The starting design is a 73-residue minibinder against a SWIM-type domain-containing protein.

Target: MLKITKVANKGLYMNNAFNSSNLDYLTKRYKKEYLKAWNLVNERGVKKYIFVPSGVERWIVKGRKKNYVVLPGIFCQCEDFYISVVIKRKKQTCYHLLAQMIAEETKKYEEIELKDECYSKVLCKLTCTLN

Starting binder: MKKKLVSVIIYKRDGKTYALFVDEDDPNKAKEYYLIDGNLKFIKEFNDVGEVIKIIQKNEILSNVEVDESEIQ

The predicted pose of the binder on its target:
């Protein structure tokens, strides 16, 4: 049986390369992603969902064909993040993740409160590719 | 440093938690494990990056971490 001591579900953001203190660096390094991210923020494409009473927070960022869950400063569900950041390691962010970081820093996002019992159904609807 | 870091994506589906180990030597390959109380049970190997992306986009992502390969027991 294979064991991993640090794989537990902690709800933590563990990647220091993507924390908010690195935003200035990322926006200067990734100018094309910055432009796309800023346009997305201005179009109100970044939303923060808060589930009560648990206090769980989830960030949803609008994509071209579907919405993506973003773990702040850590991860995006989009293809570009997996291919370019996780696998090939040729960049440190995609424009969706950068948009979340800009939105959080500038407070330019819609905040939506929902009950915990809606969690699974709401996330499925928000991230489905049907539209 | 002689140890290799392994990228792991943690996600949830149907109330169960999974760990996806990314193969840095072959980007089309990834291994999915069922995660129970800190223990891993192998489920399947993916050999197509497109199928891995579908899994990532269908599931609730909980974490993305890098672990020392030596901690994989």
């Amino acid at each position: 049986m294979l064991k991993i001591t640090k794989v537990a579900n902690k709800g933590l953001y563990m990647n220091n390369a993507f924390n908010s203190s690195n935003l200035d660096y990322l926006t200067k390094r990734y100018k094309k992603e910055y432009l796309k991210a800023w346009n997305l923020v201005n179009e109100r494409g970044v939303k923060k969902y808060i589930f009560v009473p648990s206090g769980v927070e989830r960030w949803i960022v609008k994509g071209r064909k579907k919405n993506y869950v973003v773990l702040p400063g850590i991860f995006c569900q989009c293809e570009d993040f997996y291919i370019s950041v996780v696998i090939k390691r040729k960049k440190q962010t995609c424009y969706h993740l950068l948009a979340q970081m800009i939105a959080e820093e500038t407070k330019k996002y819609e905040e939506i409160e929902l009950k915990d019992e809606c969690y699974s159904k709401v996330l499925c609807k928000l991230t489905c590719t049907l539209n | 440093m002689k140890k290799k870091l392994v990228s792991v994506i943690i996600y949830k589906r149907d109330g169960k938690t999974y760990a996806l180990f990314v193969d840095e030597d072959d980007p089309n390959k990834a291994k999915e494990y069922y995660l129970i109380d800190g223990n891993l049970k192998f489920i399947k190997e993916f050999n197509d990056v497109g199928e891995v992306i579908k899994i990532i986009q269908k599931n609730e992502i909980l974490s993305n971490v890098e672990v020392d390969e030596s901690e994989i027991q």

The binder's helix (V49, V52, I53, I56) and strand residues I9 and V22 gather around target Y82. Binder F21, L40 and I72 meet target I4, while binder E60 forms a salt bridge with target R58, and binder E24 and E66 with target R89.

All structures and outcomes here come from computer prediction, not experiment. Each mutant is made from, and compared with, the best design so far, the incumbent.

## Mutant 1

What does E24P/L35Y do? Binder E24, in a loop, pairs with target R89, while strand residue L35 has no steady contact.

Prediction: Binding is much stronger, and this becomes the incumbent. P24 gives up the salt bridge, but Y35 lies against target A8 and L12 and hydrogen-bonds to the backbone of A8 and N9. Tyrosine's reach and hydroxyl plausibly help, though neither substitution is tested alone.

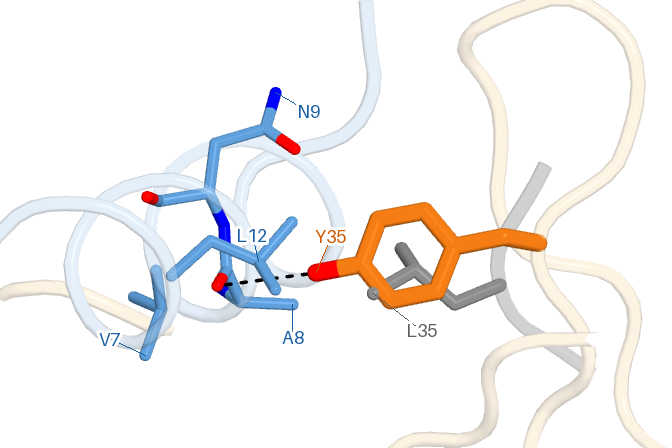
L35Y beside target V7, A8, N9 and L12, with the old side chain gray, the new one orange and the target blue. Each close-up shows one of several predicted models, with close polar atoms joined by dashes; the description keeps to bonds found in a majority of the models.

## Mutant 2

How does L5A fare? Binder L5, on the first strand, now rests against target R89.

Prediction: It scores below the incumbent. A5 hydrogen-bonds to R89 through its backbone, but a methyl group probably covers too little of the arginine's long side chain.

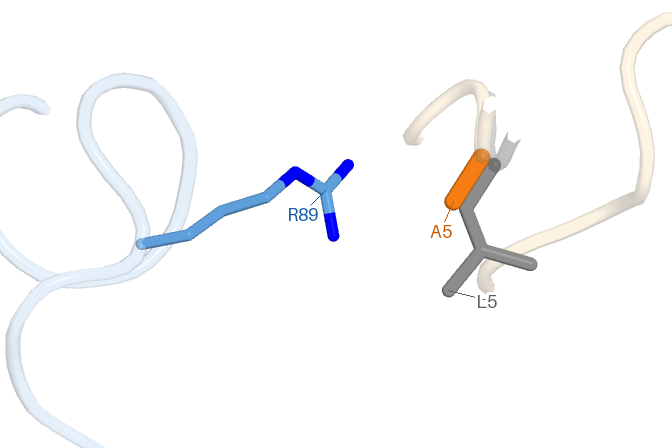
L5A with target R89.

## Mutant 3

What happens with I56T/E71L? Binder I56, in the helix, contacts target F75, Q77 and Y82; loop residue E71 only grazes target K3, V7 and K10.

Prediction: The mutant comes out far behind, with no reliable placement on the target. A smaller, polar threonine between aromatic rings is the likelier cause, though E71L may contribute.

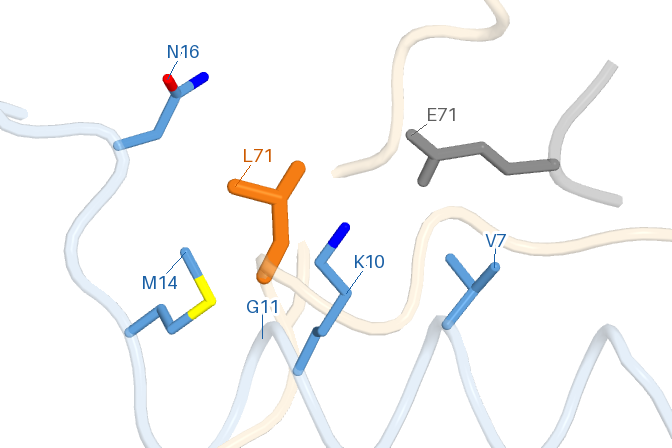
E71L overlaid on the earlier pose, near target V7, K10, G11, M14 and N16.

## Mutant 4

And I9L/I56G? Binder I9 and I56 both press against target F75 and Y82, and I56 also meets Q77.

Prediction: Binding is far weaker, and the binding mode is uncertain. Glycine removes a hydrophobic side chain and tends to loosen helices, while leucine reshapes the neighboring contact. Either could be responsible.

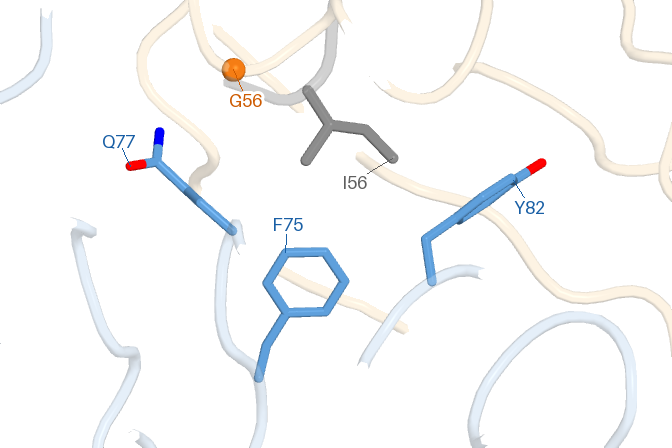
I56G overlaid on the earlier pose, with target F75, Q77 and Y82.

## Mutant 5

What is the effect of L40V/V52R? Binder L40, on a strand, touches target I4, T5 and A8, and helix residue V52 touches target Y82.

Prediction: Affinity is much lower, and no dependable complex emerges. Valine shortens one hydrophobic contact, and arginine brings bulk and charge to another; this pair alone cannot separate the two.

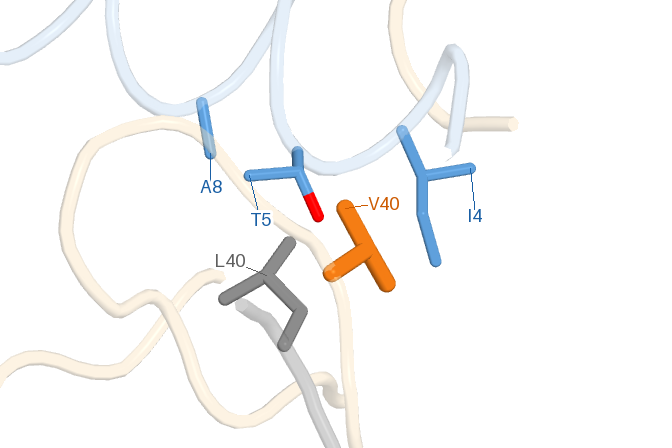
L40V overlaid on the earlier pose, with target I4, T5 and A8.

## Mutant 6

What about E66L? Binder E66, on the last strand, forms a salt bridge with target R89.

Prediction: It scores about level with the incumbent, which stays. L66 meets target F18 instead, and binder S7 regains a hydrogen bond to R89, while Y35 loses its bonds to the target backbone. The salt bridge appears replaceable.

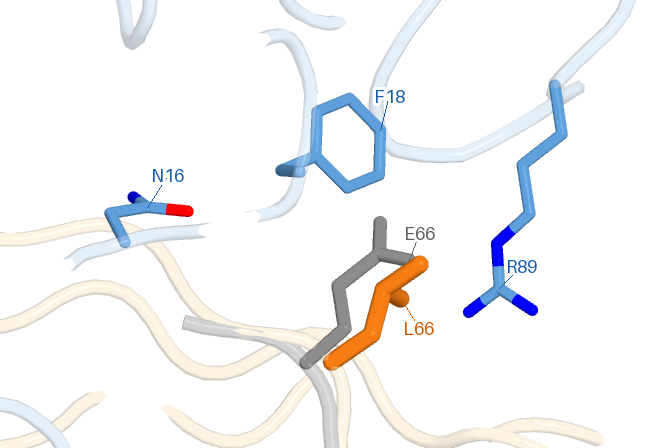
E66L with target N16, F18 and R89.

## Mutant 7

How does N64R/S70R compare? Binder N64, on the last strand, touches target F75, and loop residue S70 brushes target K3.

Prediction: The pair comes out ahead and becomes the incumbent. R64 lies against target F75 and F81 and hydrogen-bonds to the backbone of I74; R70 has no steady contact. Arginine's length and flat charged tip suit aromatic surfaces, making R64 the likelier contributor, although it is not isolated.

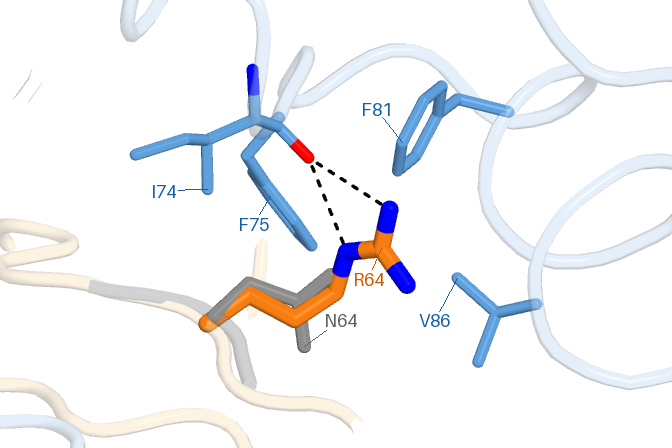
N64R with target I74, F75, F81 and V86.

## Mutant 8

What does L40V do alone? In this incumbent, binder L40 contacts target I4 and T5.

Prediction: Affinity is essentially unchanged, so L40 stays. Valine keeps both contacts. This points to V52R as the trouble in mutant 5, although the background has since changed.

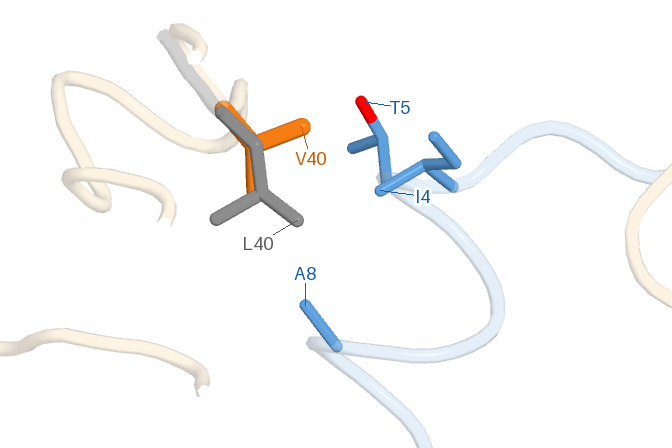
L40V with target I4, T5 and A8.

## Mutant 9

What follows from L5Q/N59E? Binder L5 and loop residue N59 use their backbones to hydrogen-bond to target R89 and Q77, respectively.

Prediction: The pair is computed to be neutral and is not kept. Both bonds survive, as backbone bonds often can when side chains change. Glutamine may also retain bulk that alanine lacked at position 5.

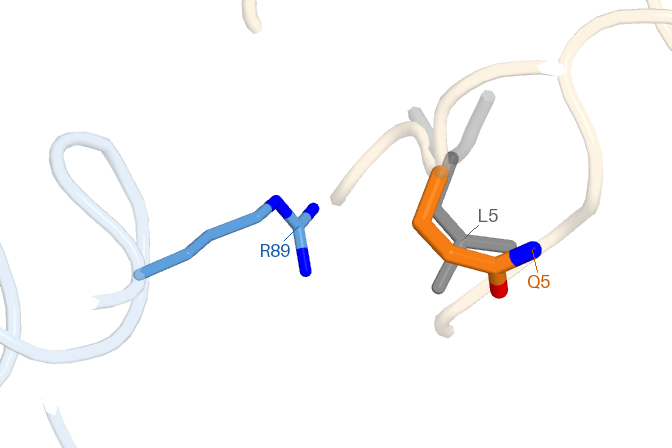
L5Q with target R89.

## Mutant 10

And N59S? Binder N59 again contributes its backbone bond to target Q77.

Prediction: The mutant ties with the incumbent, which remains. Serine preserves the bond, as glutamate did, suggesting that this side chain matters little.

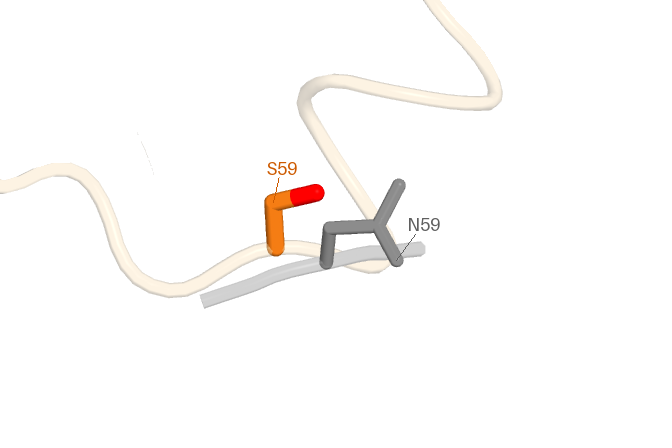
N59S, with no target residue close enough to be drawn.

## Mutant 11

What happens with G38M? Binder G38 sits in a loop, in marginal contact with target T5.

Prediction: The substitution is computed to be highly unfavorable, leaving the binder without a trustworthy position. The loop may need glycine's backbone freedom, or there may be no room for a large side chain.

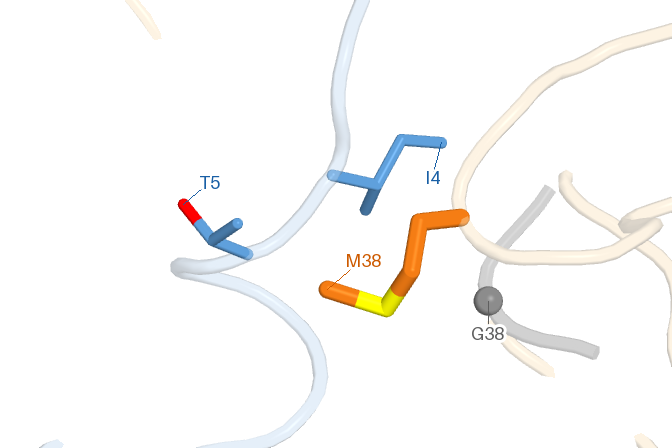
G38M overlaid on the earlier pose, with target I4 and T5.

## Mutant 12

How does E66D fare? It shortens the binder acid that pairs with target R89.

Prediction: Binding is about the same, and E66 stays. Aspartate keeps the salt bridge, though binder L5 loses its bond to R89. Together with E66L, this suggests a tolerant position.

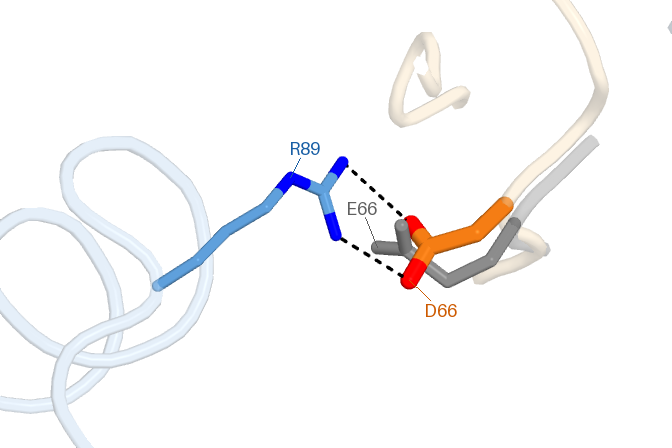
E66D with target R89.

## Mutant 13

What does Q57M do? Binder Q57, in the helix, hydrogen-bonds to the backbone of target Q77, and through its own backbone to target K66.

Prediction: It scores far below the incumbent. M57 makes a backbone bond to Q77, but the original bonds disappear and binder V49 leaves target I87. Methionine cannot donate a side-chain hydrogen bond as glutamine does, which may unsettle the helix's seating.

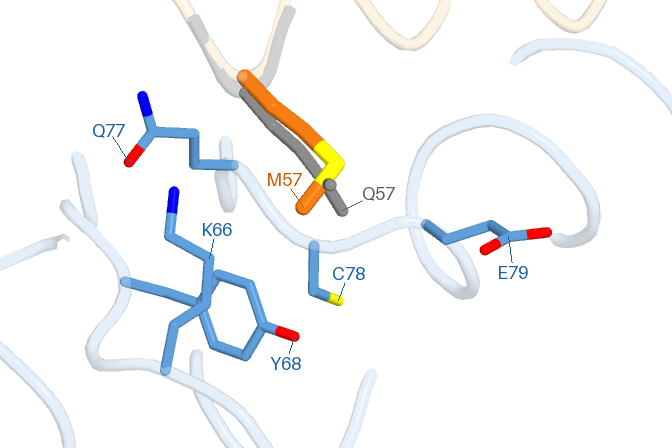
Q57M with target K66, Y68, Q77, C78 and E79.

## Mutant 14

What about G38L? This puts leucine at the binder glycine that skims target T5.

Prediction: Affinity is far lower. L38 still only skims T5, while binder L40 loses T5, S63 loses target G11 and I72 loses target V7. As with methionine, added bulk may distort the loop or shift the binder.

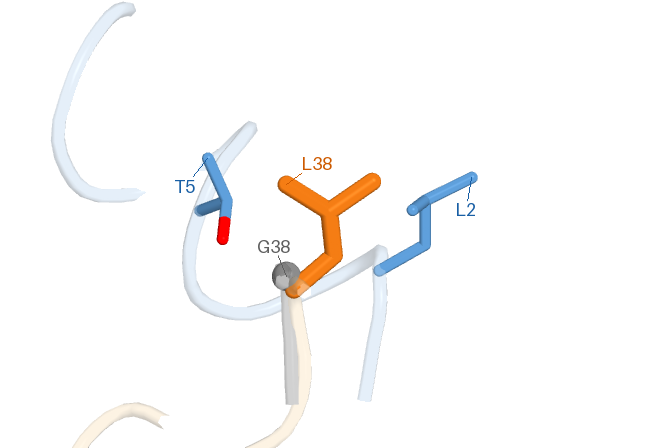
G38L with target L2 and T5, the old binder overlaid on the new pose.

## Mutant 15

What is the effect of E60V? Binder E60, on the last strand, forms a salt bridge with target R58 and both touches and hydrogen-bonds to target Y119.

Prediction: Binding is weaker. Valine still touches Y119 but makes neither polar interaction, which probably explains the loss.

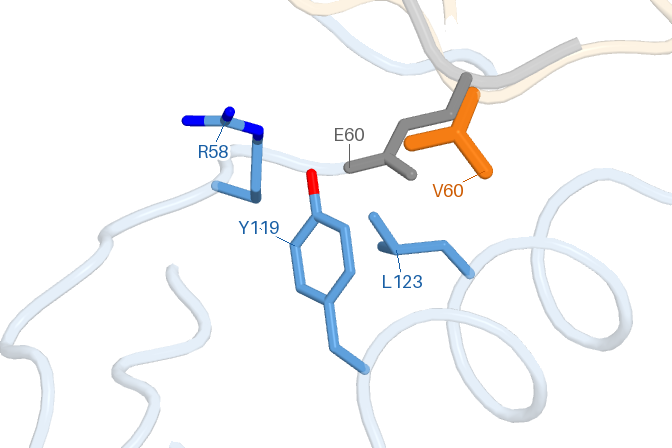
E60V with target R58, Y119 and L123.

## Mutant 16

And E60D? It shortens the same binder acid, the partner of target R58 and Y119.

Prediction: It scores above the incumbent and replaces it. D60 keeps the salt bridge and hydrogen bond, and binder I61 gains contact with target Q77. The shorter acid may let the strand settle closer while keeping the charge that valine lacked.

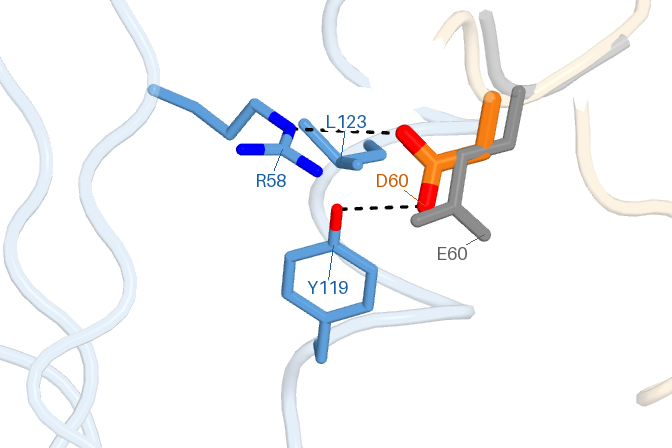
E60D with target R58, Y119 and L123.

## Mutant 17

How does L5I/T17F compare? Binder L5 has a backbone bond to target R89, and strand residue T17 lightly brushes target L12.

Prediction: The pair comes out behind. I5 touches R89 without the bond and F17 rests on L12, but binder V8 and F21 lose target V7, and Y35 loses its bond to target N9. These losses may outweigh the new contacts; neither substitution can be singled out.

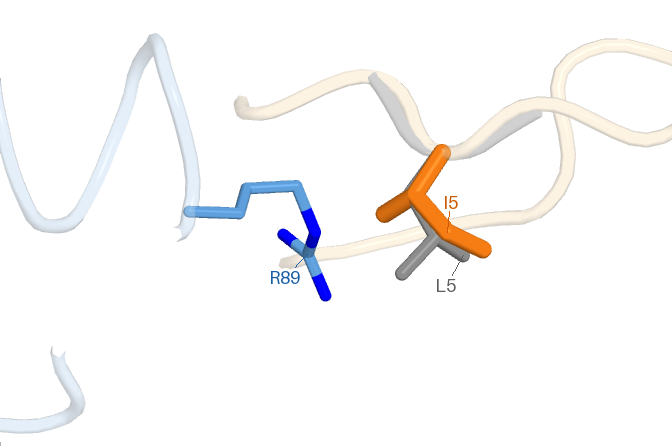
L5I with target R89.

## Mutant 18

What happens with T17I/E71L? Binder T17 and E71 only graze target L12 and K3, respectively.

Prediction: Affinity is lower. Neither new side chain finds a steady partner, binder V8 and F21 again lose target V7, and binder I10 loses target G11. Hydrophobic residues at these edges seem to add little, though the contacts do not show why the neighbors shift.

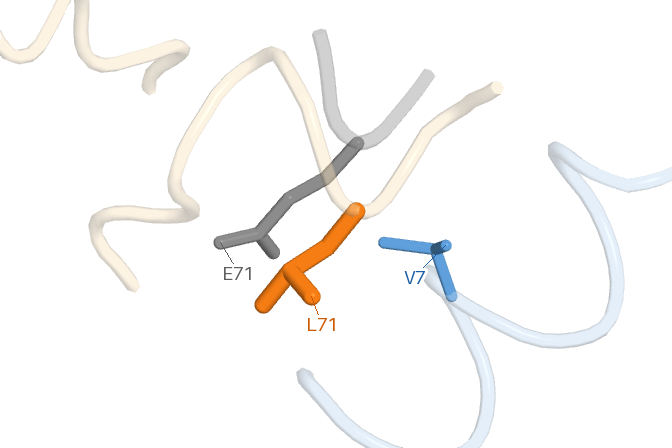
E71L with target V7.

## What this target wants

The best design is mutant 16, carrying E24P/L35Y/E60D/N64R/S70R. Its predicted binding is much stronger than the starting design's, with a confidently modelled interface.

Final binder: MKKKLVSVIIYKRDGKTYALFVDPDDPNKAKEYYYIDGNLKFIKEFNDVGEVIKIIQKNDILSRVEVDEREIQ

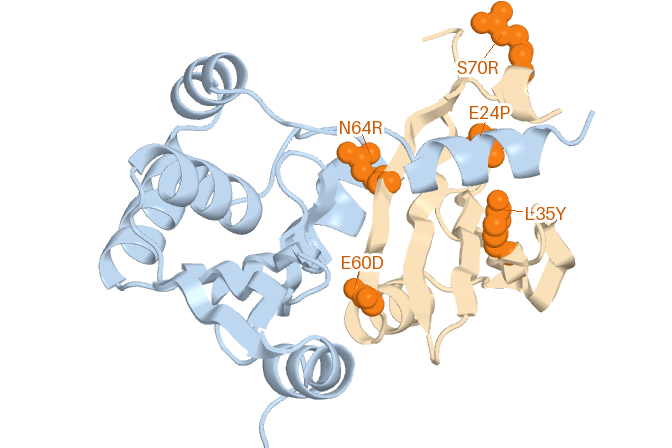
The final complex, target pale blue and binder pale orange, with side chains that differ from the start as orange spheres.

The predictions favor hydrophobic side chains at binder positions 9, 52, 53 and 56, around target F75 and Y82. A second patch, including binder I10, F21, Y35 and L40, covers the target's early helical stretch from I4 to L12. Tyrosine at 35 and arginine at 64 combine surface contact with hydrogen bonding, though each arrived with a second substitution.

Among polar contacts, the predictions favor an acid at binder position 60, preferably aspartate, facing target R58 and Y119, and glutamine at 57 for the backbone of target Q77. Binder positions 59 and 66 tolerate the changes tried, and 40 accepts valine.

They disfavor bulk in place of binder G38, alanine at 5, and hydrophobic replacements at 57 or 60. On the less certain evidence of paired substitutions, they also argue against shrinking I56, putting a charge at 52, and adding hydrophobic residues at 17 and 71.